# Designing a minibinder for a plant leucine-rich repeat protein

Our target is a leucine-rich repeat-containing N-terminal plant-type domain-containing protein from the Solanaceae.

The target sequence: MFFGILRLWVLLHLANGSLGCWEGERIALLKLKDSFNYPNGTALSSWGDKEEKDCCKWEKVSCSESTKRVTKLFLNRTRPLELRRIVDFSLETSLFLPFEELQELRLDSNGITGFNGVQKLNKLKMLDLSFNQLTEILSLSGLESLKI

The starting binder: SEDLEGEIERLLRELRAQDLPEAYREDIAEIAELKRRLFAERAAQGGGGSPALLARIRRVIQMLKNLEREAKRSLRIRIVL

Backbone model:
């Protein structure tokens, strides 16, 4: 009985440790990739690469060494050229909800025209929205934990 | 019938003469490379080009016009708490 319980505990911890990053945040990053590429972009091609499953090692992603949670996202100038110059982009704020430890979010130069939804990013310390298509800063209700 | 290349070169010349933030200068360079590739493709097709190719060339013009308009209106929004 004791060895069976210990073996299960070890197997559960090895499975989590082999991925490096949290599976829920890995899935959330893939949803961000899809949003930034809608409808036909190919940015962030390295995200979801089968040869690197640790999302903390993906380009533009930074994690805490102690928790392996995502703390920084460097998504500046990330949407493909034709999308960010031509296609309107209302960013779904719920896409950031899984990143409970997020401290820095760079979204500059993406052609963002607005935000959908309301999210409170309590640990966010830095947000860059420069060089987008935002006409009114106070319309950022989806990021209400931050003020400009 | 239209001088699409001439319009693109005029827009590029006007944008490059401005003291724009690096983010826009990088986009201008990327658009210029796209224009170069599209016109090389057009020349390889004997100068006419398919409707899809011509549509992409017209989108280069739209990208430059949108960039110019955005550069005049853009806000620098960086929040540090």
């Amino acid at each position: 009985m004791f060895f069976g319980i210990l073996r299960l505990w070890v197997l559960l911890h090895l499975a989590n440790g082999s991925l490096g990053c949290w599976e829920g945040e890995r899935i959330a990053l893939l949803k961000l990739k899809d949003s930034f590429n809608y409808p036909n972009g190919t940015a962030l091609s390295s995200w979801g690469d089968k040869e690197e499953k640790d999302c903390c090692k993906w380009e533009k992603v930074s994690c805490s060494e102690s928790t392996k949670r995502v703390t920084k996202l460097f998504l500046n100038r990330t949407r493909p050229l034709e999308l960010r110059r031509i296609v309107d982009f209302s960013l779904e704020t719920s896409l950031f909800l899984p990143f409970e430890e997020l401290q820095e979010l760079r979204l500059d130069s993406n052609g963002i025209t607005g935000f959908n939804g309301v999210q409170k990013l309590n640990k966010l310390k830095m947000l860059d929205l420069s060089f987008n298509q935002l006409t009114e800063i106070l319309s950022l209700s989806g990021l209400e934990s931050l003020k400009i | 019938s239209e001088d699409l290349e001439g319009e693109i070169e005029r827009l590029l010349r006007e944008l490059r003469a401005q003291d724009l933030p690096e983010a826009y200068r990088e986009d201008i360079a990327e658009i210029a490379e796209l224009k170069r590739r599209l016109f090389a493709e057009r020349a390889a097709q004997g100068g006419g080009g398919s409707p899809a190719l011509l549509a992409r060339i017209r989108r280069v013009i739209q990208m430059l016009k949108n960039l110019e308009r955005e550069a005049k209106r853009s806000l620098r929004i960086r929040i540090v708490l």

The structures here are all computed, so every effect on binding is a prediction, not a measurement.

## Glu30Tyr and Arg59His

We begin with salt bridges. The binder's Glu30, in helix 2, pairs with target Arg77 and Arg84, and its Arg59, in helix 3, with target Glu82. The predicted outcome of Glu30Tyr with Arg59His is a large loss of engagement. No reliable pose emerges. Losing complementary charge is the likely cause, though we cannot divide the blame.

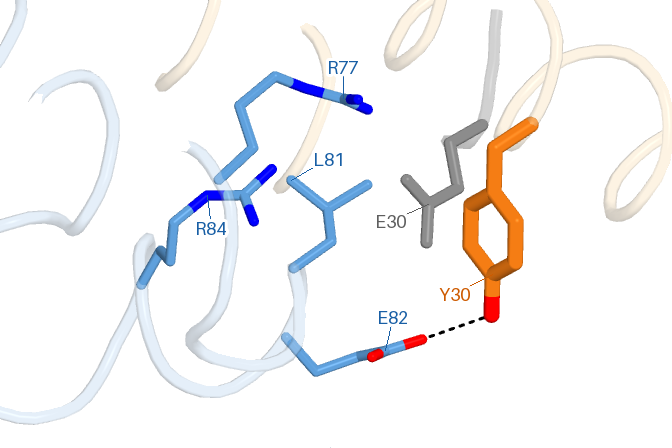
Glu30Tyr, with the old side chain gray, the new one orange, and target Arg77, Leu81, Glu82 and Arg84 blue. Here and below, any dashes link polar atoms that lie close in one sampled model; the text follows the consensus of the predictions, so the two can differ.

## Asp27Lys

Next is Asp27Lys, where the helix 2 aspartate bridges to target Arg77, Arg84 and Arg85. Here, predicted binding suffers badly, and the binder finds no convincing placement. Presumably the arginine cluster repels the lysine.

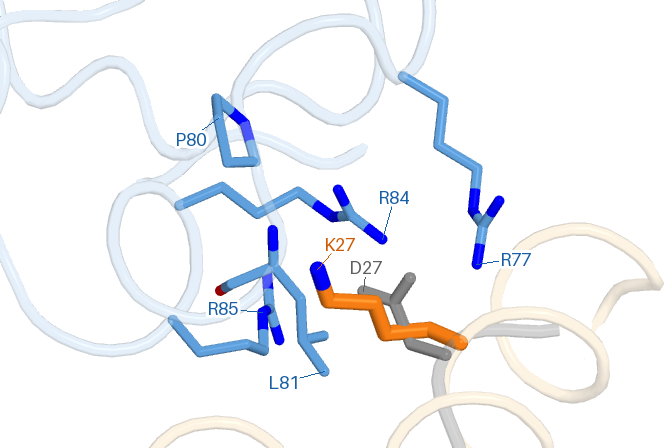
Asp27Lys laid onto the earlier pose, near target Arg77, Arg84 and Arg85.

## Arg78Lys

Arg78Lys takes us to the binder's strand, where the arginine rests against target Met126 and pairs with Asp128. The modelled interaction keeps about the strength of our working design, still the starting sequence. Lysine gives up Met126 but holds the salt bridge, which may be what matters.

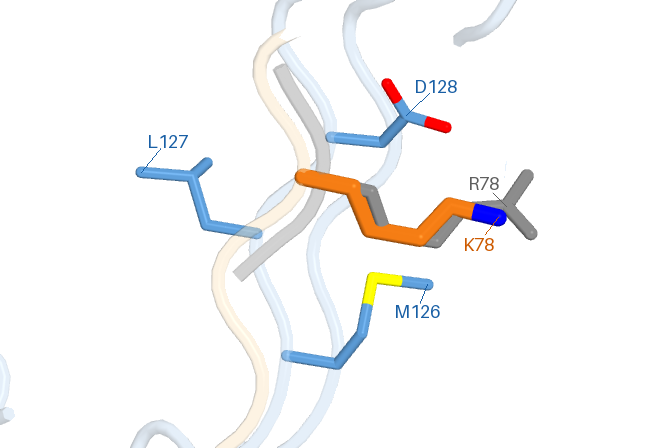
Arg78Lys beside target Met126, Leu127 and Asp128.

## Ala23Trp and Arg56His

The binder's Ala23, in helix 2, touches target Phe131, while Arg56, in helix 3, pairs with target Glu82. The predicted effect of Ala23Trp with Arg56His is detrimental. Tryptophan still meets Phe131, and histidine hydrogen-bonds to Glu82. Either the added bulk or the lost charge could be responsible.

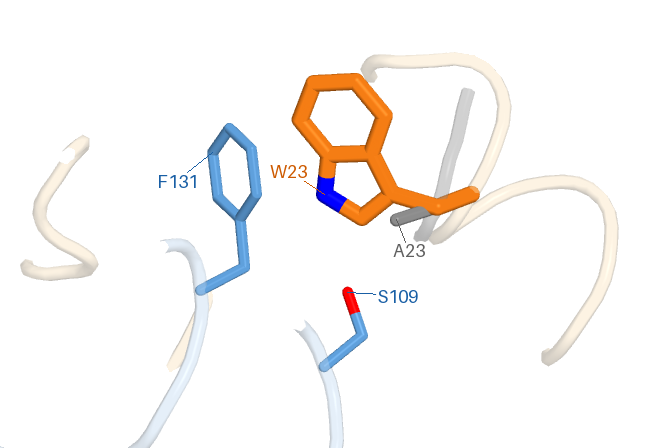
Ala23Trp near target Ser109 and Phe131.

## Met63Phe

Now consider Met63Phe. This helix 3 methionine nestles among target Leu81, Glu82, Arg85 and Ile86. The substitution is predicted to destabilize the complex severely, leaving no trustworthy pose. A rigid ring probably cannot fit where the flexible chain does.

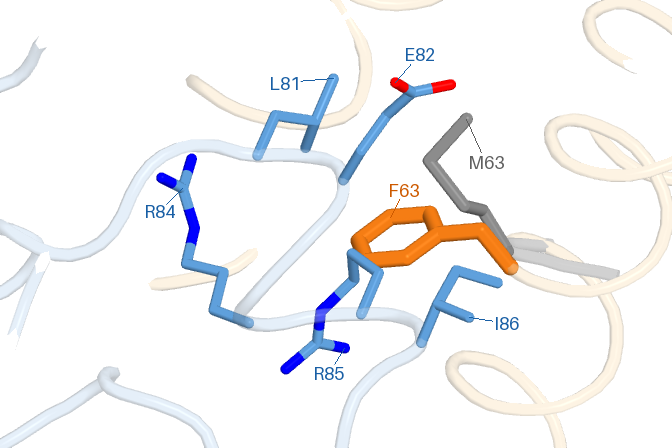
Met63Phe laid onto the earlier pose, among target Leu81, Glu82, Arg85 and Ile86.

## Glu26Gln

Glu26Gln neutralizes a helix 2 residue that forms a salt bridge with target Arg77. We would expect this variant to bind about as tightly as the working design. Glutamine hydrogen-bonds to Arg77 and lies against it, so this charge seems dispensable. We keep the starting sequence for now.

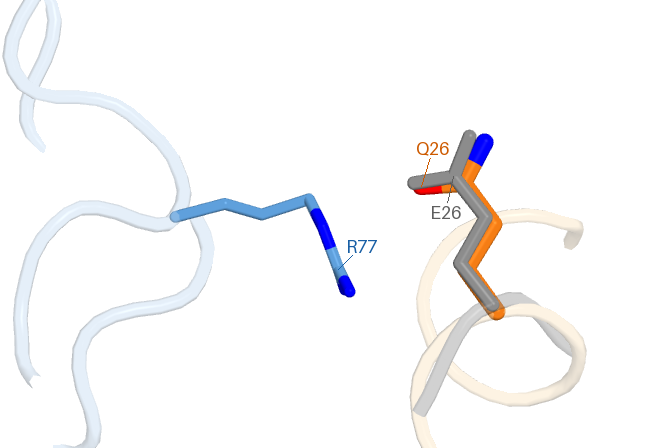
Glu26Gln beside target Arg77.

## Pro21Lys and Tyr24Phe

The binder's loop residue Pro21 and nearby Tyr24 both lean on target Phe131. The computed outcome of Pro21Lys with Tyr24Phe is a loss. Both replacements still reach Phe131, although binder Ala23 slips off it and the bridge from binder Arg56 to target Glu82 disappears. These shifts do not single out either substitution.

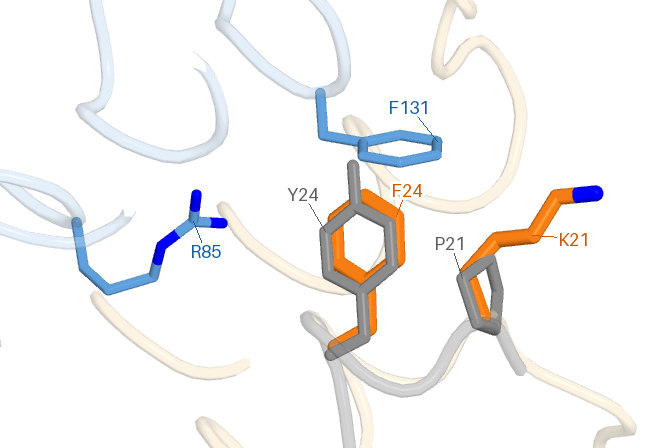
Tyr24Phe and Pro21Lys, with target Arg85 and Phe131.

## Val80Glu

Val80Glu alters a strand residue that only grazes target Lys125 and Met126. Predicted binding is essentially unaffected. Glutamate stays just as peripheral and forms no salt bridge with the lysine, which probably explains the indifference.

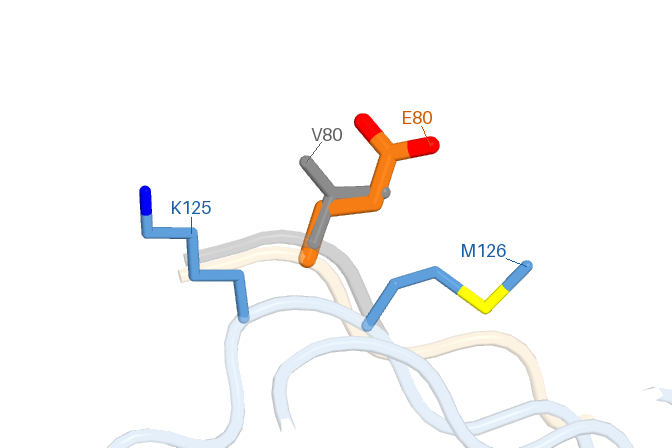
Val80Glu near target Lys125 and Met126.

## Glu70Trp

With Glu70Trp, we replace a helix 3 residue that pairs with target Arg85 and touches Gln133. The modelled interaction gains strength over the working design. Tryptophan lies against target Gln133 and Thr135, while binder Asn66 picks up further contact with Arg85. The broad ring apparently more than repays the lost salt bridge. This becomes our working design.

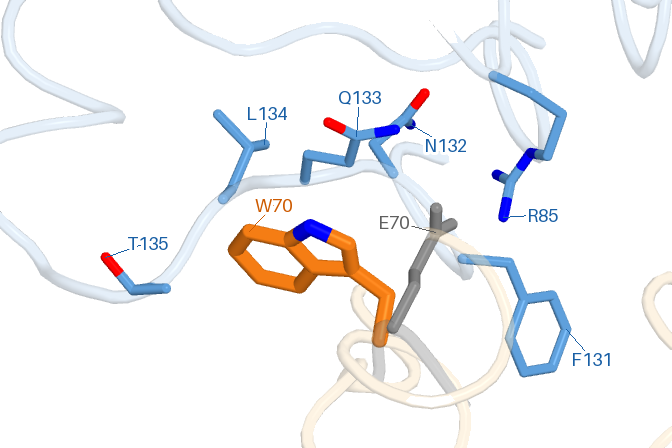
Glu70Trp with target Arg85, Gln133, Leu134 and Thr135.

## Glu26Gln and Leu75Arg

Glu26Gln returns, joined by Leu75Arg. The binder's Glu26 still pairs with target Arg77, and its loop residue Leu75 makes a backbone hydrogen bond with target Phe131. The predicted effect is favorable. Gln26 again hydrogen-bonds to Arg77, while Arg75 keeps the backbone bond, rests on target Glu136 and hydrogen-bonds to Ser139. The earlier neutrality of Glu26Gln points toward the arginine, but that was in a different background. We carry both forward.

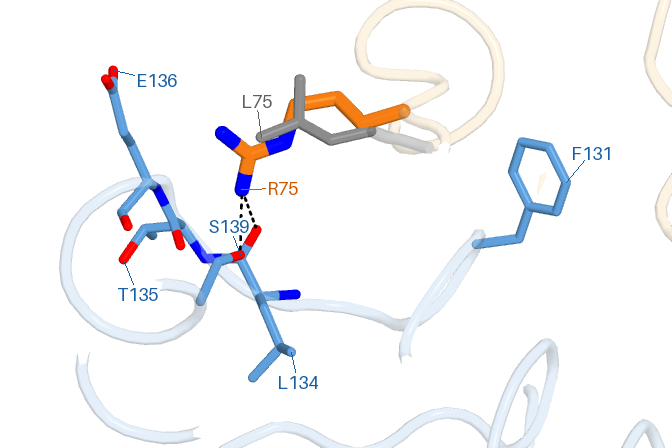
Leu75Arg with target Phe131, Glu136 and Ser139.

## Arg59Tyr and Arg75Gln

The binder's Arg59 now touches target Ile86 as well as pairing with Glu82, and Arg75 reaches target Glu136 and Ser139. With Arg59Tyr and Arg75Gln, the complex is predicted to be much less stable. Tyrosine keeps the packing without the salt bridge, and glutamine retains only the backbone bond to target Phe131. Either loss could matter.

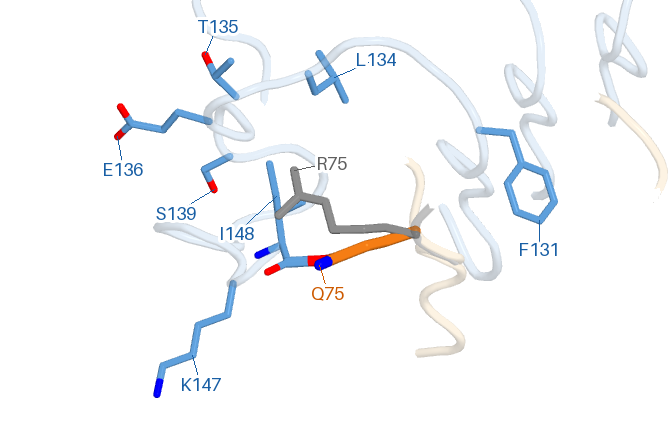
Arg75Gln near target Phe131, Glu136 and Ser139.

## Leu67Ile and Arg75Leu

Leu67Ile changes a helix 3 residue lying against target Arg85, and Arg75Leu removes the arginine that meets target Glu136 and Ser139. We would expect binding about as tight as the working design's. Isoleucine still contacts Arg85, and leucine rests on Glu136 without the Ser139 bond. Unless isoleucine is compensating, arginine is not essential at 75, so we should credit it cautiously. The working design stays.

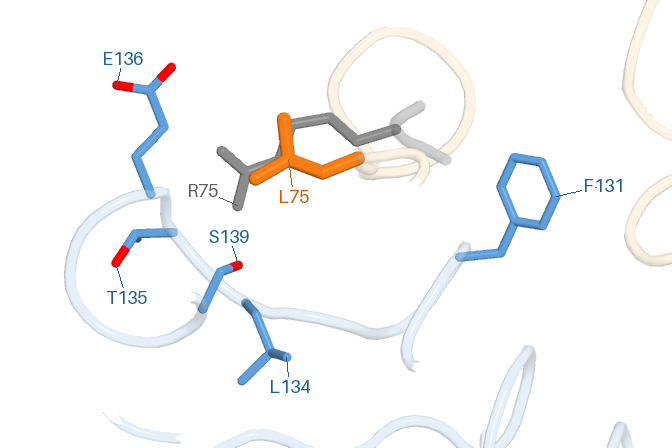
Arg75Leu near target Phe131, Glu136 and Ser139.

## Ile77Leu and Val80Leu

The binder's Ile77, just before the strand, sits against target Leu129 and makes backbone hydrogen bonds with it and Ser130. Binder Val80 skims target Lys125 and Met126. The predicted outcome of Ile77Leu with Val80Leu is no real change. Leu77 preserves the bonds and adds contact with target Ser139, while Leu80 settles on Met126. The extra packing seems to buy little.

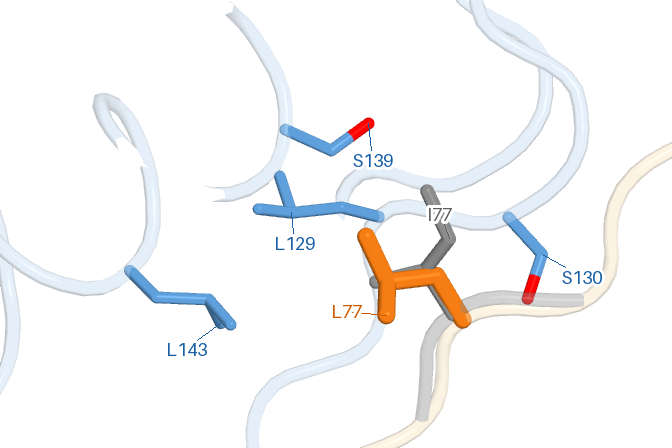
Ile77Leu with target Leu129, Ser130 and Ser139.

## Ala23Lys and Leu67Ala

In the working design, Ala23 only brushes target Arg77 and Ser109, while Leu67 rests on target Arg85. With Ala23Lys and Leu67Ala, predicted binding suffers heavily. Lysine gains a salt bridge to target Asp108 and touches Phe131, but alanine loses steady contact, and neighboring Asn66 loses contacts with target Arg85 and Gln133. I suspect the shortened side chain at 67, though nothing isolates it.

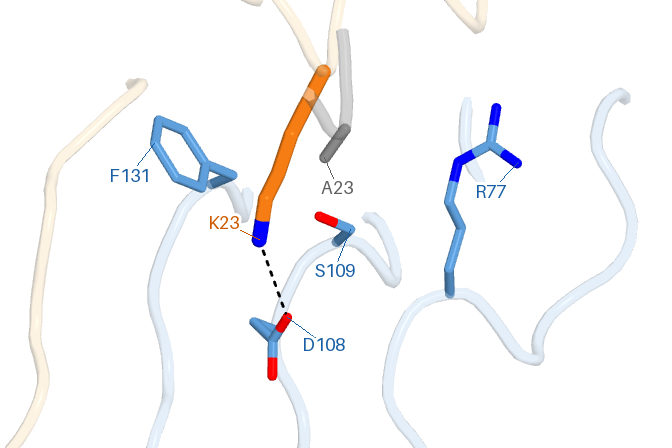
Ala23Lys with target Arg77, Asp108, Ser109 and Phe131.

## Ile77Pro

Ile77Pro revisits the binder residue whose backbone bonds to target Leu129 and Ser130. The modelled interaction loses strength against the working design. Proline hardly meets either residue, and binder Arg75 loses its backbone bond to target Phe131. Unlike leucine, proline has no amide hydrogen to donate and restricts the backbone, which likely disrupts the pairing.

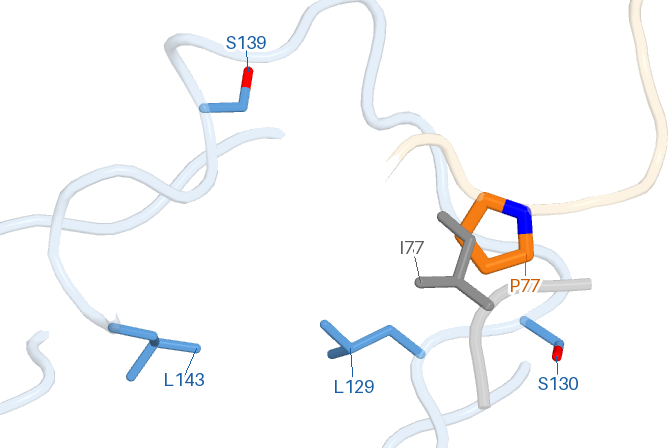
Ile77Pro near target Leu129 and Ser130.

## Ala23Pro

Ala23Pro puts proline early in helix 2, where alanine makes only glancing contact with target Arg77 and Ser109. The predicted effect is roughly neutral. Proline touches target Phe131, and is probably tolerated because a helix's first turn has little need of its amide hydrogen.

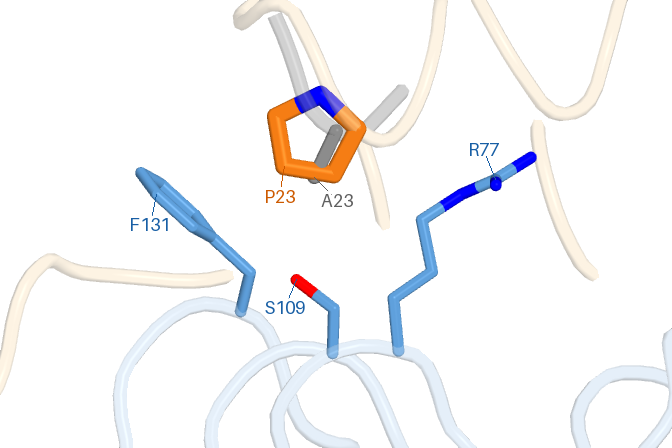
Ala23Pro with target Arg77, Ser109 and Phe131.

## Arg42Leu

Arg42Leu changes a helix 2 residue with no lasting target contact. The computed stability of the complex is about unchanged. Leucine makes no lasting contact either, as we might expect away from the interface.

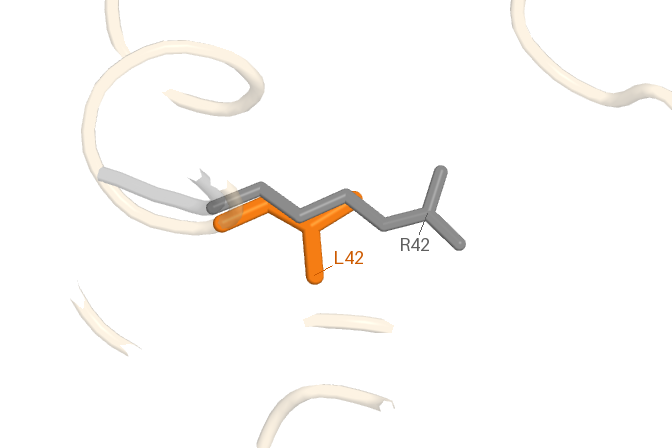
Arg42Leu, with no target residue close enough to draw.

## Trp70Phe

Trp70Phe shrinks the binder's ring, which now lies on target Gln133 and Leu134. We would expect this variant to bind more weakly than the working design. Phenylalanine touches only Gln133, suggesting that tryptophan's breadth matters beyond simply being aromatic.

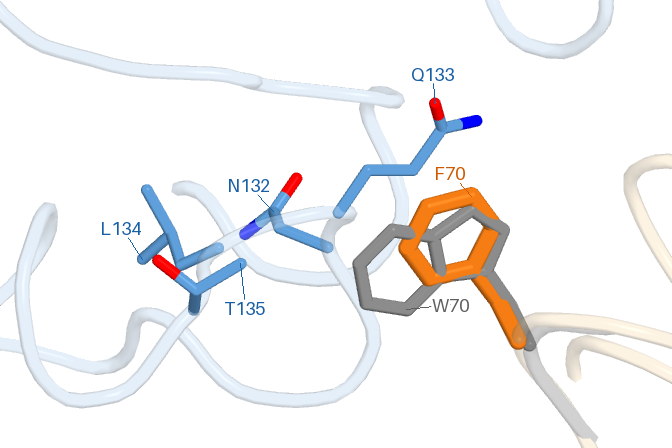
Trp70Phe with target Gln133, Leu134 and Thr135.

## Pro21Ile and Gln62Met

The binder's Pro21 rests on target Phe131, and Gln62, in helix 3, on target Ile86. The predicted outcome of Pro21Ile with Gln62Met is a large loss. Without a dependable pose, we have no contacts to explain it. Both designs that replace Pro21 fare worse, hinting that it shapes the loop, but each carries another substitution.

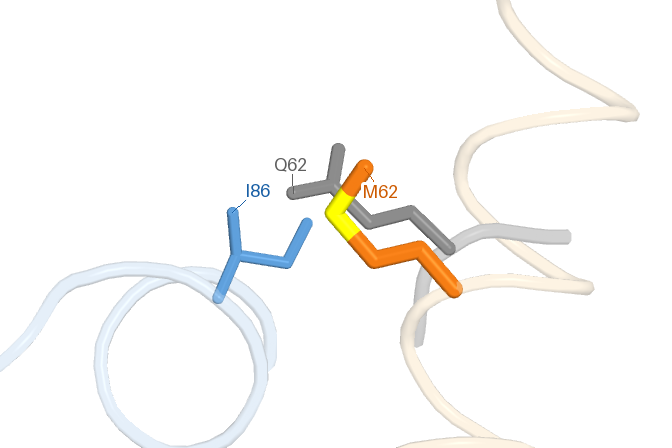
Gln62Met beside target Ile86.

## What this target wants

Our best design carries Glu26Gln, Glu70Trp and Leu75Arg. It has a confidently modelled interface and is predicted to bind far better than the starting binder.

Its sequence: SEDLEGEIERLLRELRAQDLPEAYRQDIAEIAELKRRLFAERAAQGGGGSPALLARIRRVIQMLKNLERWAKRSRRIRIVL

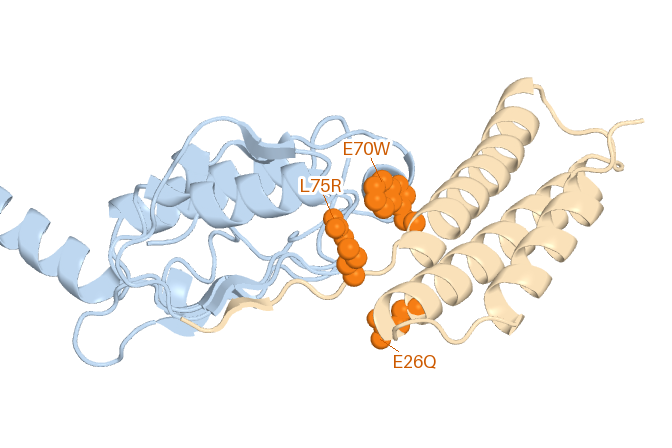
The final complex, with the target pale blue, the binder pale orange and the substituted side chains as orange spheres.

Facing the target's Arg77, Arg84 and Arg85, the predictions favor an acid at binder position 27 and probably at 30, while glutamine suffices at 26. Along the target helix bearing Glu82 and Ile86, they favor flexible methionine at 63 and, less certainly, arginine at 59 and leucine or isoleucine at 67. The clearest predicted gain comes from tryptophan at 70, spread across target Gln133 and its neighbors.

The predictions also favor a binder tail whose backbone pairs with the target from Lys125 to Phe131, with isoleucine or leucine at 77 and a positive charge at 78 for target Asp128. Arginine at 75 may help, though leucine appears workable. Binder Pro21 and Tyr24 are best left against target Phe131, while positions 42 and 80 look tolerant.

In these models, the things to avoid are a positive charge at 27, a rigid ring at 63, a smaller ring at 70 and proline at 77.